Mutating an antibody Fv against a bacterial HicB family protein

The starting design is an antibody Fv set against a bacterial HicB family protein, or possibly one domain of it.

Target: MSFTAVYEPAAEGGFTCWVEEIPAAISEGDTIEEAESNLMNALKLVLECQRELSDQTRSPASLKRSLELAAA

Starting design: VH: EVQLVESGGGVVQPGRSLRLSCAASGFTFSGYFMHWVRQAPGKGLEWVAVIYPDGGTKYYADSVKGRFTISRDNSKSTLYLQMNNLRAEDTAVYYCARLSQRGGKSPSGILISLDYWGQGTLVTVSS VL: QSVLTQPPSVSAAPGQKVTISCSGSSSNIGRVGVSWYQQLPGTAPKLLIYDNKPASSGIPDRFSGSKSGTSATLGITGLQTGDEADYYCGTLDLILQGLVFGGGTKLTVL

Predicted structure:
């Protein structure tokens, strides 16, 4: 599974960028490489927050198991 | 100089529709995320919607989802908000606002700041 | 009710300092930066603080921002009567996936 990153040249130079699948992941950078690094960090923060919420709200009686998606 | 000017507000009855416009000037409108934020009389700020630079991606607050549509015309540097099935609780001053492209080296890397706002247009929904 | 919690009012004398708090959660202030907006009576909000710094060179250095944990603070020193306004904190909530604001704080300079 992968995400789609979009980069757009900013008016003052550099790039504005976002993850199409994840509304909160919007960032920028002076180069496309910097913008990508910042966007990857933003994406991690969103996913980590979602995992933390799940951990906090899970019933004590529930069971959890890991799932891994194979490359397509 | 960056300017945002809203228009199209007025008094309407519940269940009716209204379309707001925001004329932008002084910057490359097509390169910016644009937001609508509203403020009920005597109350605080409430985020309404965002539209991405290309006009294809849009998100809404739960309170307006399914009733409001944000759109933009980049050739006219204009932002729109189509408001359908209006309710009394939609009464507010509606601001258009621009998302800053200045992220700096922020630890989160996430852009959150609305750096320019219009003067607002008042929408009153009453019977 | 607002997602971020601010005191409804604060006051201080001219020349003094004041702080305005903004309390959030791990889904917003705990992970994301905070912006502060000034709304003078009868006007639109204006971006005052981006993260910890004044948003532009036109904003005096006596305005500052900070955050710790899930809370943020706007600091104002050398208070002037022209600082009387409503102040709002704002950020992004990663669960709601939208911008969120505090309820606002009315600053009175006595």
């Amino acid at each position: 599974m992968s995400f789609t990153a979009v980069y757009e040249p900013a008016a003052e130079g550099g790039f504005t960028c976002w993850v199409e699948e994840i509304p909160a992941a919007i960032s920028e950078g002076d180069t496309i490489e910097e913008a990508e690094s910042n966007l990857m960090n933003a994406l991690k923060l969103v996913l980590e927050c979602q995992r933390e919420l799940s951990d906090q709200t899970r019933s004590p009686a529930s069971l959890k198991r890991s799932l891994e998606l194979a490359a397509a | 100089e960056v300017q945002l000017v809203e228009s199209g507000g007025g008094v309407v009855q519940p269940g009716r529709s209204l379309r707001l416009s925001c004329a932008a000037s002084g910057f490359t409108f097509s390169g910016y995320f644009m937001h609508w934020v509203r403020q009920a009389p005597g109350k605080g700020l409430e985020w309404v919607a965002v539209i991405y630079p290309d006009g294809g991606t849009k998100y809404y607050a739960d309170s307006v989802k399914g009733r409001f549509t944000i759109s933009r015309d980049n050739s006219k540097s204009t932002l729109y908000l189509q408001m359908n099935n209006l309710r009394a609780e939609d009464t507010a001053v509606y601001y258009c606002a621009r998302l800053s492209q200045r992220g700096g080296k922020s630890p989160s890397g996430i852009l959150i700041s609305l750096d320019y706002w219009g003067q607002g247009t008042l929408v009153t929904v009453s019977s | 009710q607002s997602v971020l919690t601010q005191p409804p009012s604060v006051s201080a004398a001219p020349g003094q300092k004041v702080t305005i708090s903004c309390s959030g959660s791990s889904s917003n202030i705990g992970r994301v930066g905070v912006s502060w907006y000034q709304q003078l009576p009868g006007t639109a909000p204006k971006l005052l603080i981006y993260d910890n710094k004044p948003a532009s060179s036109g904003i005096p250095d006596r305005f500052s921002g900070s955050k710790s944990g899930t809370s943020a603070t706007l600091g104002i020193t050398g208070l002037q009567t022209g600082d009387e306004a409503d102040y709002y904190c704002g950020t992004l909530d990663l669960i709601l996936q939208g911008l969120v604001f505090g309820g606002g704080t009315k600053l009175t300079v006595l």

Residues are numbered sequentially along each chain. All structures and binding outcomes here are computed, and none has been tested by experiment.

Heavy-chain Phe33, Tyr52 and Pro53 gather around target Trp18, on a strand. The heavy-chain CDR-H3 loop follows another strand, where its Leu111 pairs backbones with target Ile26, and reaches the helical target residues Asn41 and Ala42. Farther along that helix, light-chain Arg31, Leu94 and Ile95 cover target Leu45 through Leu53.

What happens to predicted affinity when heavy-chain Q101N is introduced?

Result: It holds steady, and the starting design stays. In CDR-H3, Gln101 rests against target Ala10, while the shorter Asn only grazes Ala10, Thr16 and Glu28. The original contact seems to contribute little.

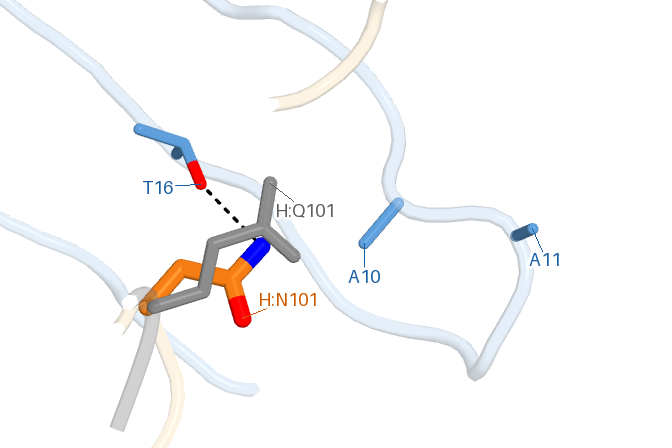
Heavy-chain Q101N near target Ala10, Ala11 and Thr16, with the old side chain gray, the new one orange and target residues blue. These views use one predicted model apiece and draw its polar contacts as dashes; a bond that most other predictions lack is treated as absent in the text.

Does the heavy-chain Y52M + P53H mutant lose predicted affinity?

Result: No, it is about preserved, and neither mutation is kept. In CDR-H2, Met52 gives up the tyrosine's hydrogen bond to the target Pro23 backbone but lies against Trp18 and Ile26. His53 trades Pro53's contact with target Trp18 for one with Glu8. A bulky, greasy methionine may stand in for the ring, though the mutations could also offset each other.

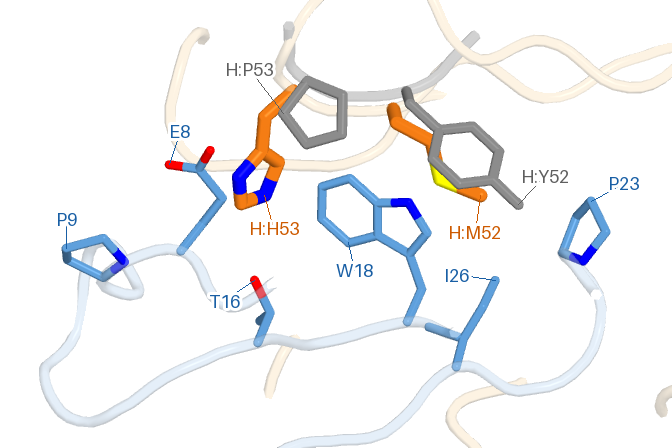
Heavy-chain Y52M + P53H near target Glu8, Trp18, Pro23 and Ile26.

Is predicted binding enhanced by heavy-chain Y52W + L99Y?

Result: No, it is diminished, and the starting design stays. Trp52 touches target Trp18, Pro23 and Ile26 but lacks the hydrogen bond to Pro23. Position 99 in CDR-H3 only skims target Ile26, as either Leu or Tyr. Light-chain Leu92 and Leu94 lose touch with target Ala24 and Leu45, respectively, so the added bulk may shift the fit. Neither mutation can be singled out.

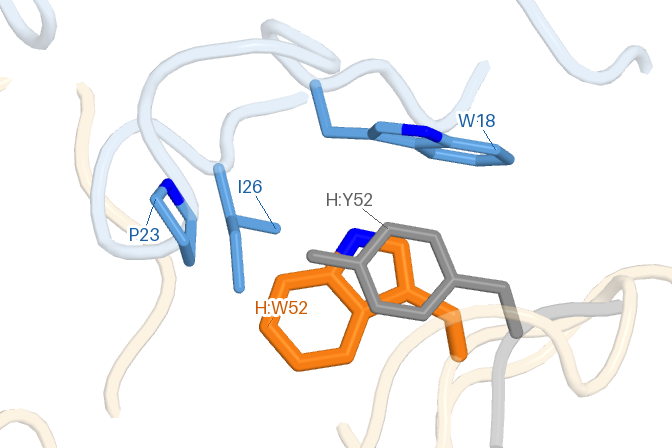
Heavy-chain Y52W beside target Trp18, Pro23 and Ile26.

Does light-chain Q97L weaken or strengthen predicted binding?

Result: It strengthens it, and this mutant becomes the best design so far. Both Gln and Leu at this CDR-L3 position meet target Pro23, a nonpolar ring that plausibly suits leucine better. The backbones of light-chain Leu94 and Ile95 gain hydrogen bonds to target Gln50, suggesting a better-seated loop, although heavy-chain Tyr52 loses its bond to Pro23.

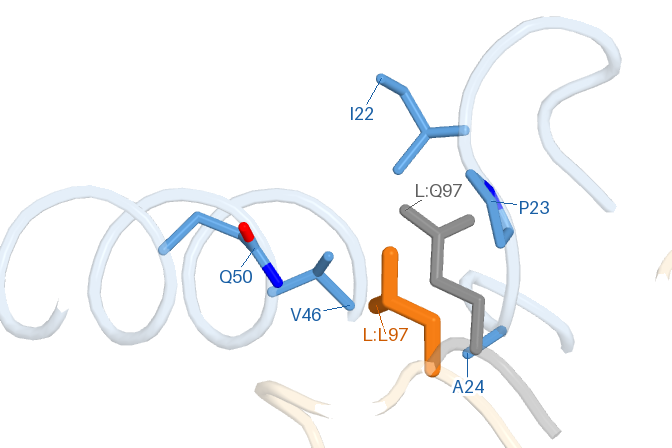
Light-chain Q97L near target Pro23, Ala24, Val46 and Gln50.

Claim: the heavy-chain R102Q mutant and the best design so far are predicted to bind about equally. True or false?

Result: True, and Arg102 stays. Its salt bridge from CDR-H3 to target Glu12 disappears, and Gln merely brushes Glu28. New hydrogen bonds, from heavy-chain Gln101 to target Thr16 and from the heavy-chain Gly104 backbone to target Glu28 and Asn38, may compensate.

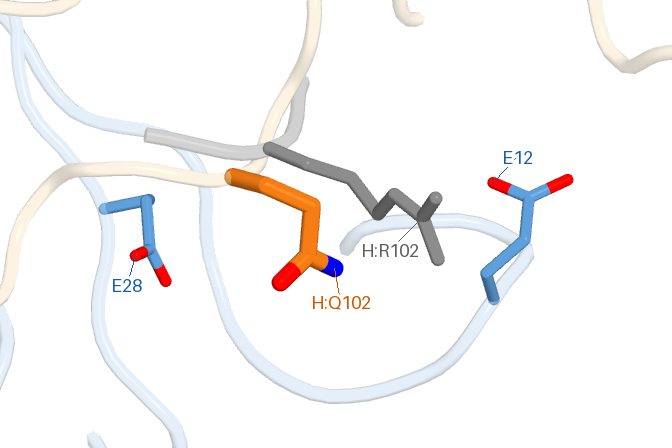
Heavy-chain R102Q near target Glu12 and Glu28.

Is light-chain L97I bad news for predicted binding?

Result: Yes, it is bad news, and Leu97 stays. Ile still meets target Pro23, but light-chain Leu94 loses its contact with target Leu45 and its backbone bond to Gln50. Isoleucine branches closer to the backbone than leucine does, which may nudge the loop out of position.

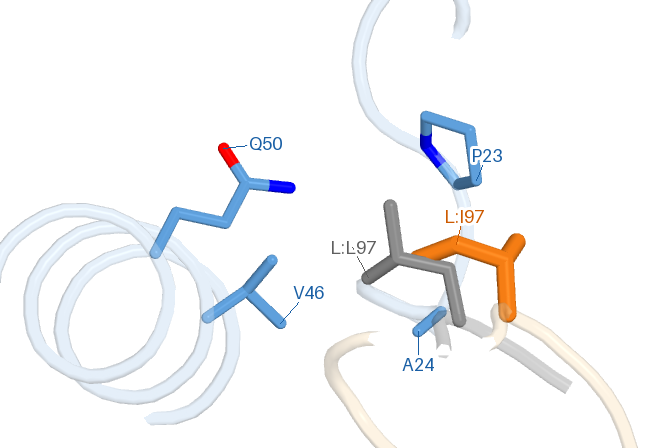
Light-chain L97I near target Pro23, Ala24, Val46 and Gln50.

How does predicted affinity respond to light-chain I95D?

Result: It rises, and I95D joins Q97L in the best design so far. Like Ile, Asp at this CDR-L3 position touches target Leu53 and bonds through its backbone to Gln50, but it gives up Cys49. Light-chain Leu97 now reaches Gln50, and heavy-chain Tyr52 bonds to the target Ala24 backbone. Asp forms no salt bridge, and its own contacts do not explain the gain.

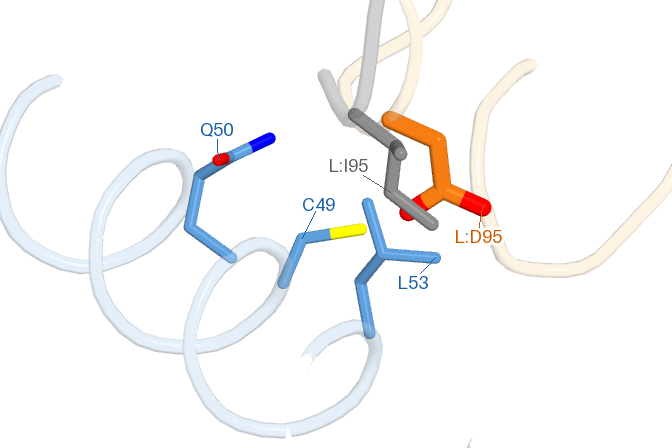
Light-chain I95D beside target Cys49, Gln50 and Leu53.

Is the heavy-chain F33V + G109V mutant predicted to lose affinity?

Result: No, it gains affinity, and both mutations enter the best design so far. In CDR-H1, Phe33 covers target Thr16, Trp18 and Ile26, whereas Val hardly reaches Ile26. In CDR-H3, Val109 keeps glycine's backbone bond to target Ser27 and adds contact with Asn41 and Ala42. Heavy-chain Tyr52 also switches its hydrogen bond back to target Pro23. Filling space beside the helix may outweigh losing the ring, but neither mutation is tested alone.

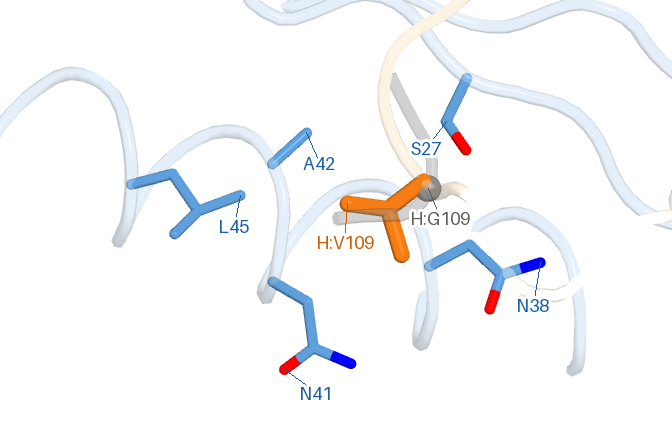
Heavy-chain G109V near target Ser27, Asn41, Ala42 and Leu45.

Does heavy-chain T57F enhance predicted binding?

Result: No, it diminishes it, and Thr57 stays. Either side chain at this CDR-H2 position touches target Pro23. With Phe, however, heavy-chain Tyr59 loses Pro23, heavy-chain Pro53 loses target Glu8, and heavy-chain Gln101 loses its bond to target Thr16. The ring seems to displace neighbors without finding new partners.

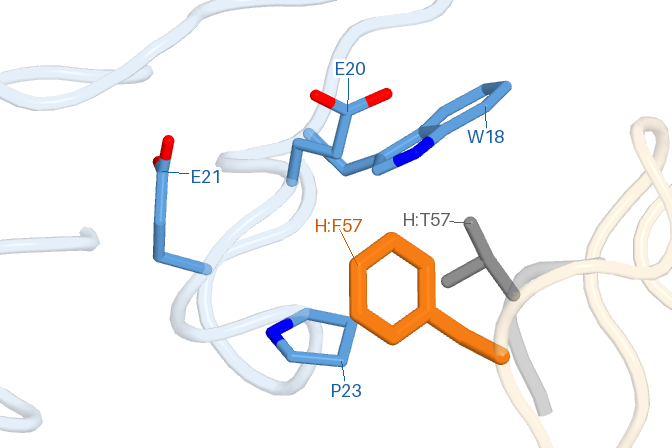
Heavy-chain T57F near target Trp18, Glu20, Glu21 and Pro23.

Is heavy-chain R102L + light-chain R31P predicted to weaken or strengthen binding?

Result: It weakens it greatly, and the pair is dropped. Leu102 retains the backbone bond that Arg102 now makes to target Glu28. In CDR-L1, Arg31 lies along target Leu45 and Cys49 and forms a salt bridge with Glu52, while Pro scarcely reaches the helix and carries no charge. Since position 102 tolerates Gln, R31P is the likelier cause, though it is not isolated.

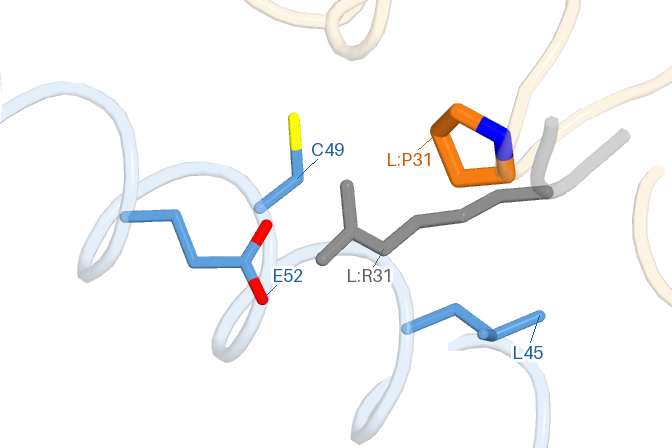
Light-chain R31P beside target Leu45, Cys49 and Glu52.

Claim: light-chain L97S leaves predicted binding about equal to that of the best design so far. True or false?

Result: False; the mutant is predicted to bind far worse, and Leu97 stays. Leucine now sits against target Ala24, which the small, polar serine only grazes. As with L97I, light-chain Leu94 loses target Leu45 and its bond to Gln50. Leucine's size and shape both appear to support this loop.

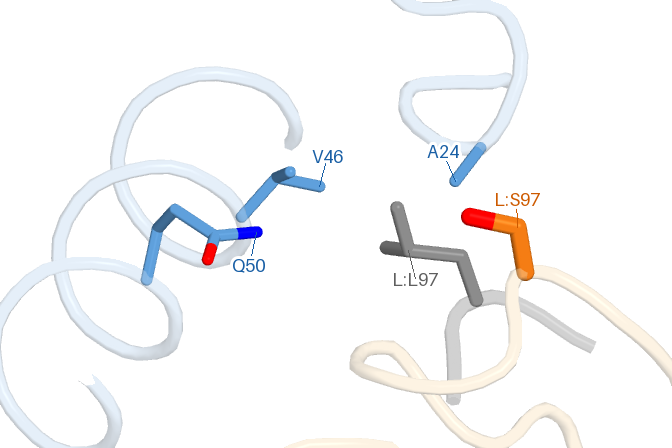
Light-chain L97S near target Ala24, Val46 and Gln50.

Would heavy-chain Y52K + light-chain L97V be bad news for predicted binding?

Result: Yes, very bad news, and neither is kept. Lys52 retains tyrosine's contacts with target Trp18 and Ile26 and its bond to the Pro23 backbone, but no longer lies against Pro23, and it brings a charge to a nonpolar patch. Val97 keeps target Ala24 and adds Pro23, yet light-chain Leu94 again loses its bond to Gln50. Either mutation could be responsible.

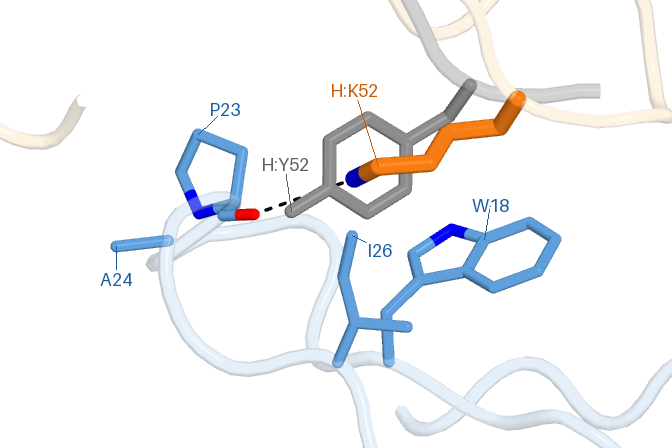
Heavy-chain Y52K near target Trp18, Pro23, Ala24 and Ile26.

What happens to predicted affinity with heavy-chain Y59N + light-chain R31I?

Result: It falls, and the pair is dropped. In CDR-H2, Tyr59 covers target Pro23 and Ala24, while Asn finds no lasting partner. Ile31 preserves arginine's contacts with target Leu45 and Cys49 but cannot form the salt bridge to Glu52. Both losses plausibly matter, though their shares are unknown.

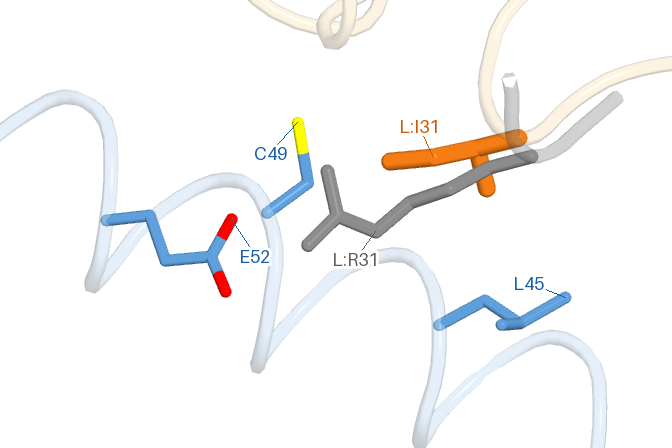
Light-chain R31I beside target Leu45, Cys49 and Glu52.

Does the heavy-chain Y52S mutant lose predicted affinity?

Result: Yes, it loses a great deal, and Tyr52 stays. Serine keeps only target Trp18, giving up Ile26, Pro23 and the hydrogen bond. Heavy-chain Val33 and Thr57 pick up contacts with target Ile26 and Trp18, respectively, but apparently cannot replace the ring. Given that the Met-containing mutant holds steady, lost nonpolar bulk probably matters more than the lost bond.

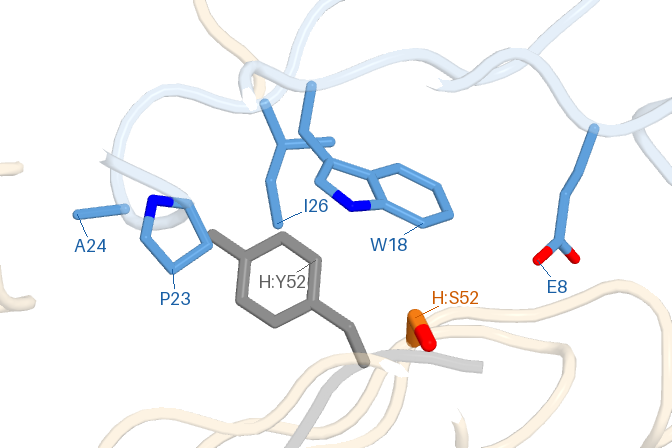
Heavy-chain Y52S near target Trp18, Pro23, Ala24 and Ile26.

Is predicted binding enhanced by heavy-chain P53K + I110Y?

Result: No, it is greatly diminished, and the pair is dropped. Lys53 keeps target Trp18 and turns proline's contact with Glu8 into a salt bridge. In CDR-H3, Tyr110 keeps isoleucine's contact with target Ala42, adds Leu45 and Val46, and bonds to the Ala24 backbone. However, heavy-chain Tyr52 loses target Trp18 and heavy-chain Tyr59 loses target Pro23. The larger side chains may disturb that patch, but the contacts do not fully explain so steep a fall.

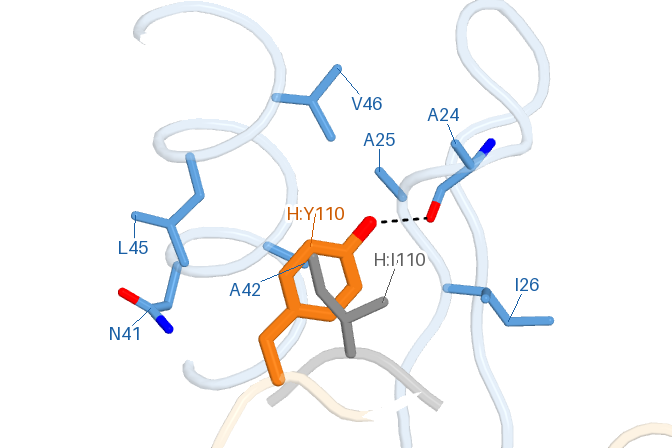
Heavy-chain I110Y near target Ala24, Ala42, Leu45 and Val46.

The best design overall carries heavy-chain F33V + G109V and light-chain I95D + Q97L. It is predicted to bind far better than the starting design, and its interface is modelled with confidence.

Final design: VH: EVQLVESGGGVVQPGRSLRLSCAASGFTFSGYVMHWVRQAPGKGLEWVAVIYPDGGTKYYADSVKGRFTISRDNSKSTLYLQMNNLRAEDTAVYYCARLSQRGGKSPSVILISLDYWGQGTLVTVSS VL: QSVLTQPPSVSAAPGQKVTISCSGSSSNIGRVGVSWYQQLPGTAPKLLIYDNKPASSGIPDRFSGSKSGTSATLGITGLQTGDEADYYCGTLDLDLLGLVFGGGTKLTVL

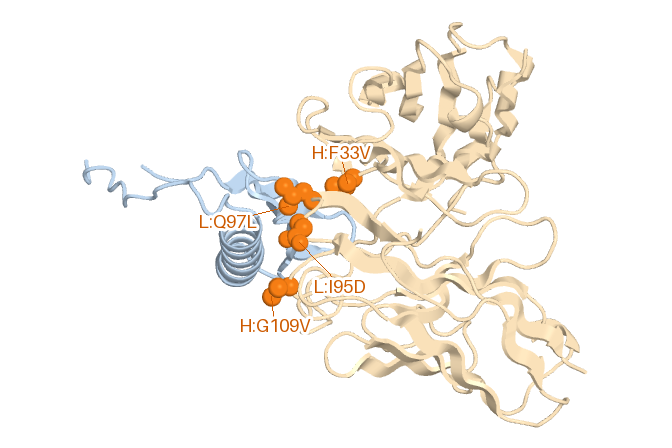
The final complex, with the target pale blue, the binder pale orange and the side chains that differ from the start as orange spheres.

Over target Trp18, Pro23, Ala24 and Ile26, the predictions favor a sizeable, largely nonpolar side chain at heavy-chain position 52, with Tyr the best supported, flanked by Pro53, a small Thr57 and Tyr59. Along the target strand from Ile26 to Glu28, they favor CDR-H3 backbone hydrogen bonds, with some latitude in the side chains at heavy-chain 101 and 102. Compact hydrophobic residues at heavy-chain 109 and 110 appear to suit target Ala42, although Val109 is supported only together with Val33.

On the target helix, the predictions favor light-chain Arg31 reaching Glu52, Leu94 against Leu45, Val46 and Cys49, and Asp over Ile at 95. Light-chain 97 calls specifically for Leu, which seems to keep the CDR-L3 backbone bonded to target Gln50. They disfavor Ser at heavy-chain 52, Phe at heavy-chain 57, small or beta-branched residues at light-chain 97, and added bulk that wins new contacts at the expense of established ones.